Engineer: The target is the TonB-dependent receptor plug domain-containing protein from Portibacter lacus, possibly just one domain of it.

Target sequence: MNPEPSVDLVGHLRKFSGVRINGQGRSAQVFIRSQNKGESKVAFFVDGKQMYSFADTYVLVSGTKLEYIEVLKDPGDVAFYGVRGSEGVINIKTR

Starting minibinder: MMTKKEIKESYRKKLIDERDKALEEARENGSGDEDEINEYYFEQWRDFRKSLGLDSSPIIRIN

How does the binder sit?

Analyst: All structures and binding effects here are computed, and none is measured. Two binder helices surround target F80, with the second also reaching target G48, Y68 and E70. A short binder strand and the loop after it pair backbones with target E67, I69 and V71. Each step modifies the baseline, our current leading design.

Engineer: Step one tries R12->Y and I62->R. In the first helix, R12 touches target G76 and F80; in the terminal loop, I62 rests against target H12, L66 and E67.

Analyst: It ranks much lower, and no reliable binding arrangement emerges. Charge at the partly hydrophobic site of 62 may be costly, but either replacement could be responsible.

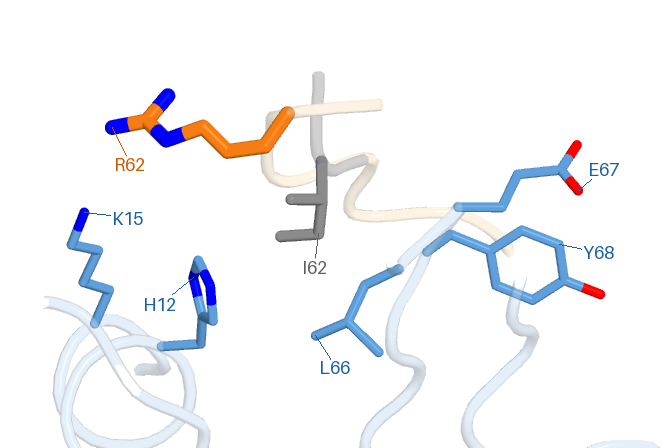
I62->R near target H12, L66 and E67, with the old side chain gray, the new one orange and target residues blue. Each close-up shows one of several predicted models, with close polar atoms joined by dashes; the discussion ignores those that don't recur across predictions.

Engineer: What about I16->V with R61->K? Helical I16 touches target F80, and strand residue R61 forms a salt bridge with target E67.

Analyst: The pair is predicted to be neutral and is not kept. Valine still reaches F80, while lysine hardly meets E67, suggesting that bridge is dispensable.

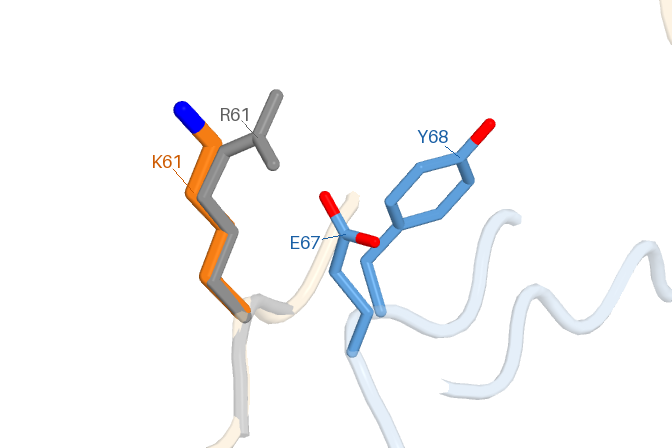
R61->K beside target E67 and Y68.

Engineer: And W45->Y alone? This second-helix tryptophan lies against target D77 and F80 and hydrogen-bonds to D77's backbone.

Analyst: The ranking is essentially unchanged, so W45 stays. Tyrosine touches both residues and bonds to D77, apparently filling the same role.

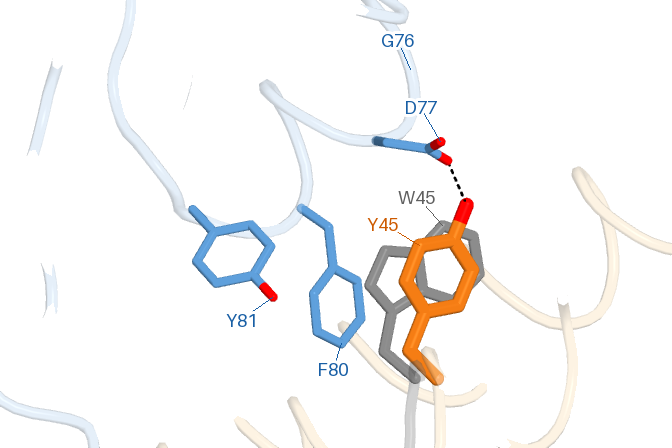
W45->Y with target D77 and F80.

Engineer: Next is F42->I, also in the second helix, where phenylalanine contacts target F45, G48, F80 and Y81.

Analyst: That ranks higher and becomes the baseline. Of those partners, isoleucine keeps only Y81. A smaller side chain may fit more comfortably, though the contacts alone don't explain the gain.

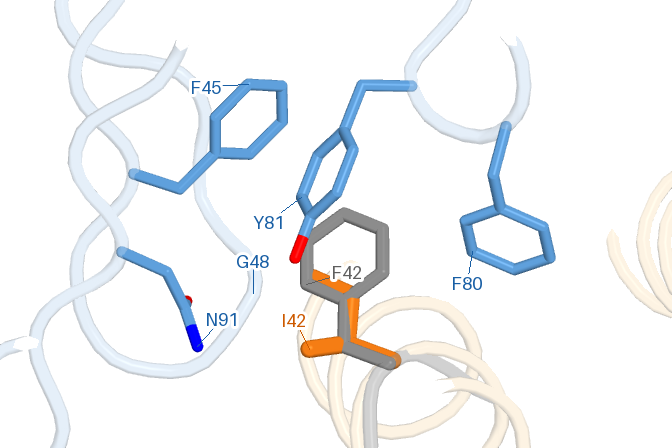
F42->I among target F45, G48, F80 and Y81.

Engineer: Suppose we combine R12->Y and R19->Y. These first-helix arginines hydrogen-bond to the target backbone at G76 and F80, respectively.

Analyst: The prediction is strongly deleterious, with no dependable placement of the binder. Both designs containing Y12 fare badly, which casts suspicion on it without isolating it.

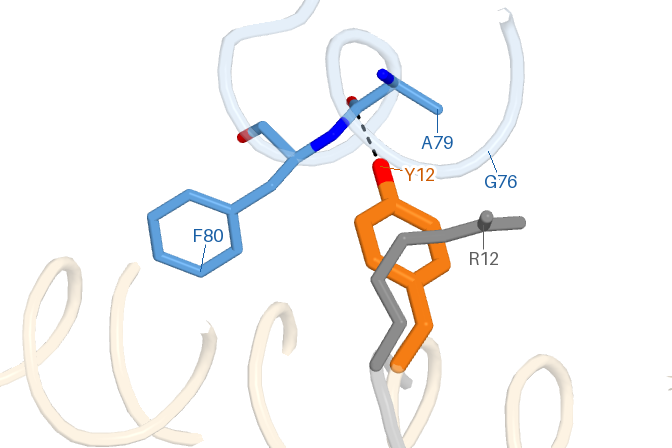
R12->Y near target G76, A79 and F80.

Engineer: How about P58->E and R61->D in the strand? P58 touches target F16 and pairs with V71, while R61 bridges to target E67.

Analyst: Together they are predicted to be beneficial, and both carry forward. E58 preserves those contacts and adds hydrogen bonds to target S17 and the backbone of S17 and G18. D61 scarcely contacts the target, so anchoring that target loop is the likelier explanation.

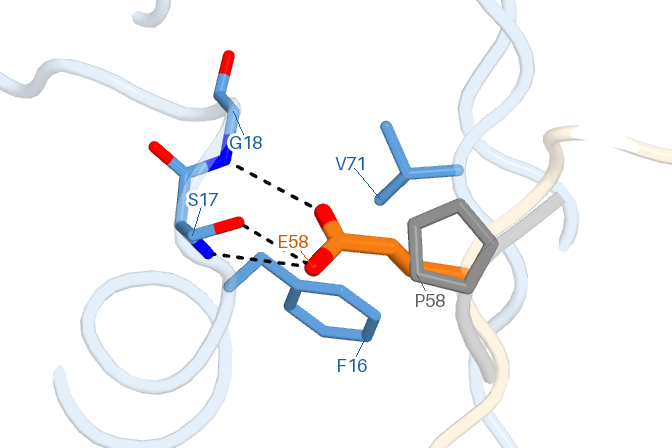
P58->E beside target F16, S17, G18 and V71.

Engineer: Now W45->Y comes with I59->F. W45 meets target D77 and F80, and strand residue I59 lies across target Y68 and E70.

Analyst: This ranks lower. Both new rings keep their predecessors' partners, while binder R12 loses its bond to target G76. The cause is unclear.

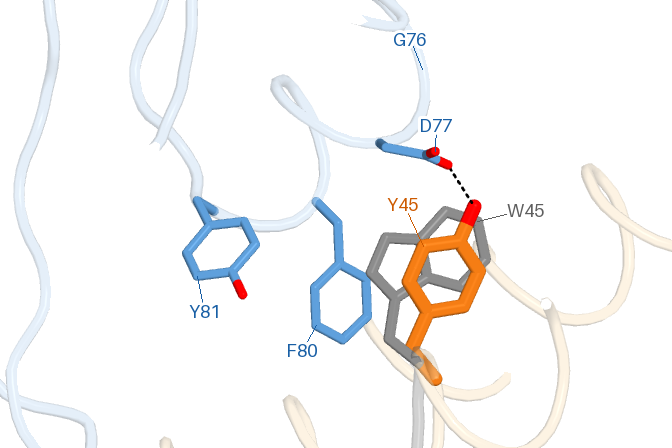
W45->Y near target G76, D77 and F80.

Engineer: What happens with I42->L and L54->Y? I42 touches target Y81, and loop residue L54 only grazes target D77.

Analyst: The design ranks far lower and lacks a trustworthy docked structure. Leucine's different branching or tyrosine's bulk might interfere; I can't separate them.

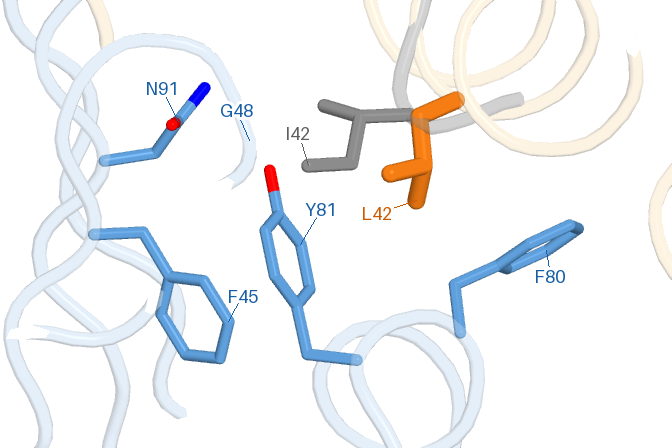
I42->L among target F45, F80 and Y81.

Engineer: Consider R19->F with I62->R. R19 bonds to target F80's backbone, and I62 nestles among target H12, L66, E67 and I69.

Analyst: They are predicted to be strongly deleterious. The binder shifts, F19 touches F80 without the hydrogen bond, and R62 finds no lasting partner. Arginine again looks poorly suited to 62, though losing R19 may contribute.

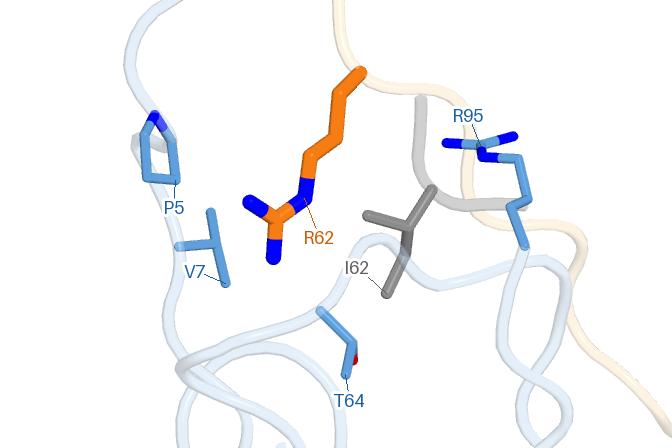
I62->R with the old binder laid onto the new pose, near target P5, V7, T64 and R95.

Engineer: Then R46->K and S57->E? Second-helix R46 bonds to target Y68 and touches E70; loop residue S57 bonds to that same E70.

Analyst: The ranking falls sharply. Lysine keeps the contacts but loses the bond, and E57 has no consistent target contact. Repulsion from target E70 is a plausible contributor.

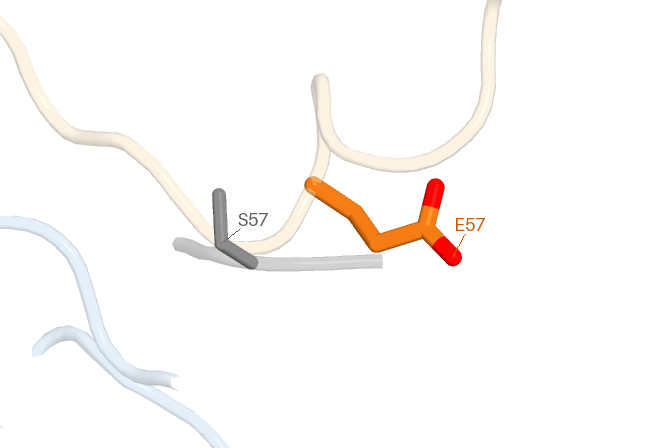
S57->E with the old binder laid onto the new pose and no target residue close enough to draw.

Engineer: Take R19->M and D35->E. R19 has its backbone bond to target F80, and second-helix D35 touches target K49.

Analyst: This ranks much lower too. M19 still touches F80 and E35 still touches K49, but the hydrogen bond is gone. That points toward R19 mattering, although it is never replaced alone.

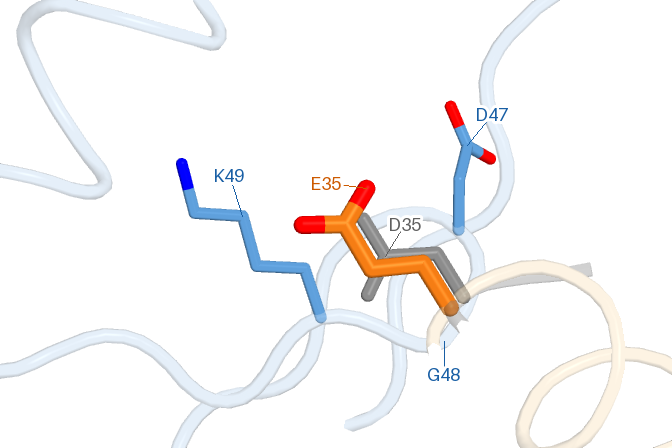
D35->E beside target D47, G48 and K49.

Engineer: What of E39->I with I60->V? Second-helix E39 touches target D47, bonds to G48 and bridges to K93. Strand residue I60 contacts target K15 and F16.

Analyst: The combination is predicted to be deleterious. I39 retains only D47, and the shorter V60 loses K15 while keeping its backbone pairing with target I69. Either loss could matter.

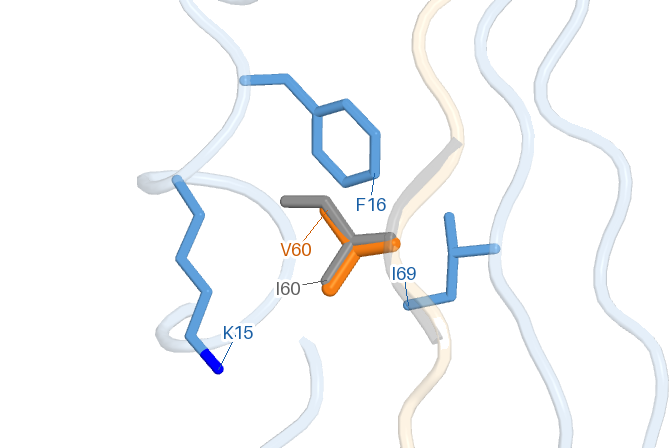
I60->V with target K15, F16 and I69.

Engineer: And L15->N with E58->R? First-helix L15 rests on target F80, and E58 bonds to target S17, G18 and V71.

Analyst: It ranks lower. R58 loses those bonds and pairs with target I69 instead of V71, suggesting the strand slips. N15 still meets F80, but offers the ring a more polar surface.

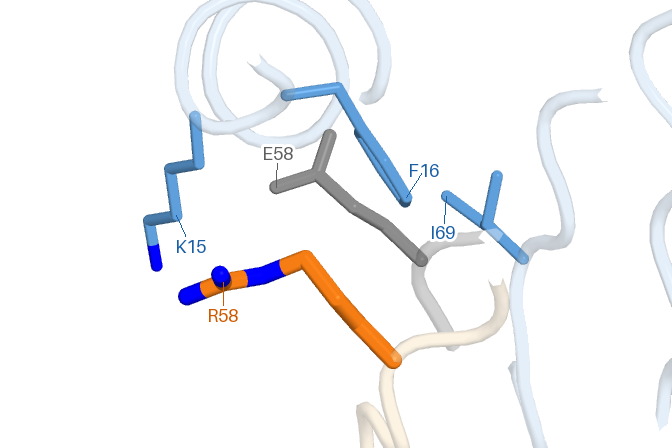
E58->R with the old binder laid onto the new pose, near target K15, F16 and I69.

Engineer: How do R46->H and R49->V fare? R46 contacts target Y68 and E70, and its helical neighbor R49 bridges to target E70 and D77.

Analyst: They rank far lower, leaving the binder's position unresolved. Removing two long, positive side chains probably leaves this acidic patch poorly matched.

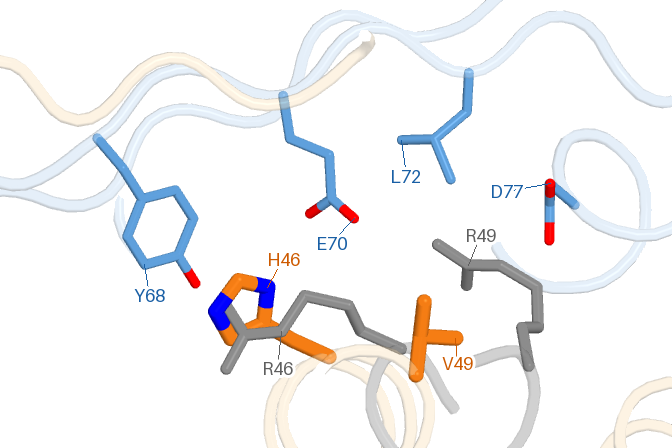
R46->H and R49->V near target Y68, E70, L72 and D77.

Engineer: Next come L54->S and I62->L. L54 is marginal to the interface, while I62 contacts target H12, L66, E67 and I69.

Analyst: The predicted effect is neutral, and the baseline stands. S54 remains peripheral. L62 retains H12, L66, I69 and the backbone pairing with E67, so another aliphatic residue seems acceptable.

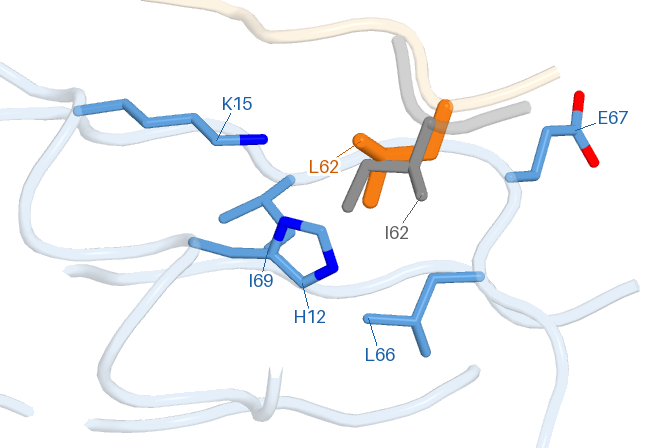
I62->L among target H12, L66, E67 and I69.

Engineer: What if I62->L, at that same site, accompanies E39->L? E39 contacts target D47, G48 and K93.

Analyst: That ranks higher, and both join the baseline. L62 sits as before, L39 touches D47 and K93, and binder N63 gains a hydrogen bond to target R95. Removing an acid beside D47 may help, but I39 does that too in a lower-ranking pair, so shape or the accompanying replacement probably matters.

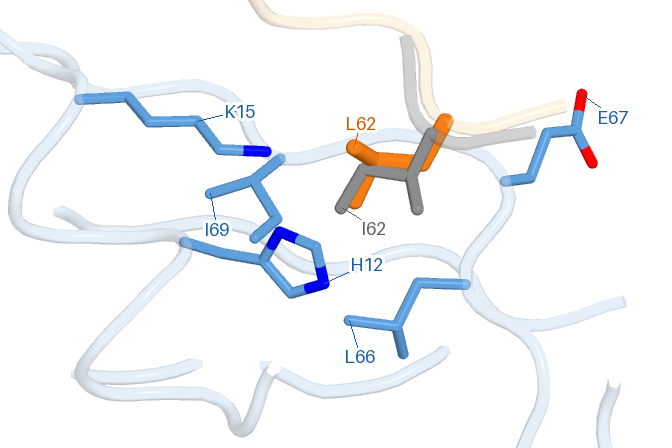
I62->L beside target H12, K15, L66 and I69.

Engineer: Now I16->S with I59->F. I16 touches target F80, and I59 touches target Y68 and E70.

Analyst: These are predicted to be beneficial and are adopted. Both keep their partners, while binder R19 and Y41 gain contact with F80, and I42 with target F45. A smaller residue at 16 may let the helices settle. F59 ranks lower alongside Y45 on an earlier baseline, so any benefit from it seems to depend on context.

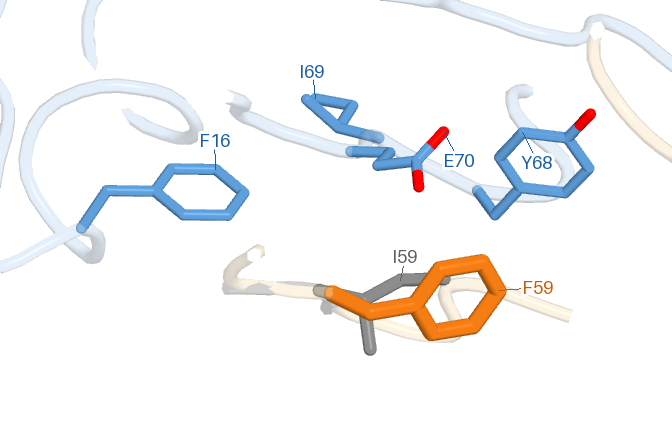
I59->F with target F16, Y68, I69 and E70.

Engineer: And S57->A with L62->H? S57 touches target E70, and L62 sits among target H12, L66 and I69.

Analyst: The design ranks much lower. A57 now touches target F16 and pairs with V71, as E58 does in the baseline, while H62 leaves its site, keeping only a backbone bond to target R95. The strand appears to slip out of register.

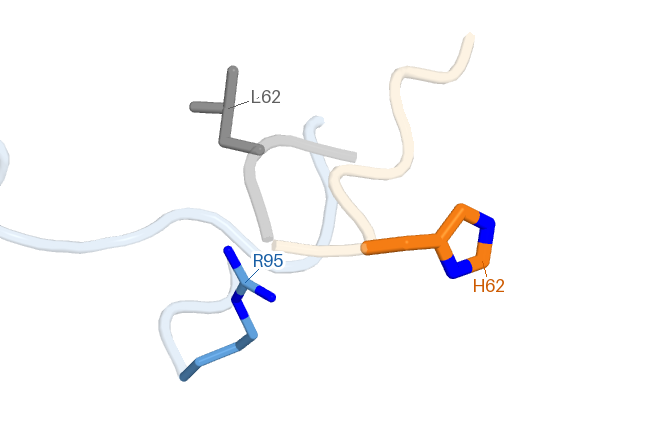
L62->H with the old binder laid onto the new pose, near target R95.

Engineer: Which design leads overall?

Analyst: The one carrying I16->S, E39->L, F42->I, P58->E, I59->F, R61->D and I62->L. It ranks far higher than the start, with a confidently predicted interface.

Its sequence: MMTKKEIKESYRKKLSDERDKALEEARENGSGDEDEINLYYIEQWRDFRKSLGLDSSEFIDLN

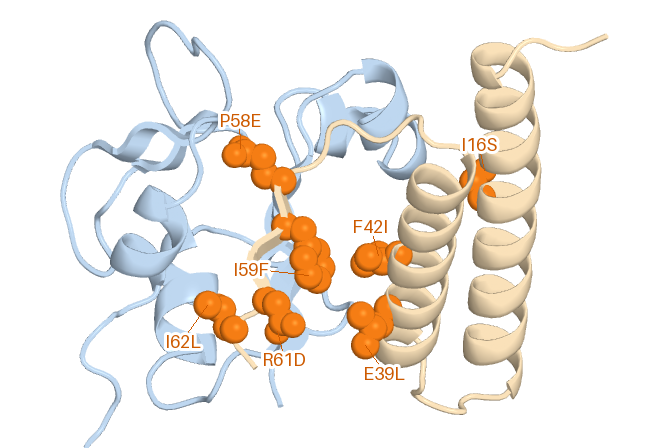
The whole final complex, with the target pale blue, the binder pale orange and side chains that differ from the start as orange spheres.

Engineer: So what does this target want from a binder?

Analyst: Around target F80, the predictions favor arginines at binder positions 12 and 19, leucine at 15 and an aromatic residue at 45, with a small residue accepted at 16. They favor isoleucine at 42 against target F45 and Y81, leucine at 39 beside target D47, and arginines at 46 and 49 facing target E70 and D77.

Along the strand, they favor glutamate at 58 for target S17 and G18, hydrophobic residues at 59 and 60, and isoleucine or leucine at 62, while 61 needs no salt bridge. They argue against replacing those four arginines, putting arginine or histidine at 62, or disturbing S57 and the strand register. Most of that evidence comes from paired replacements, so individual preferences remain inferences.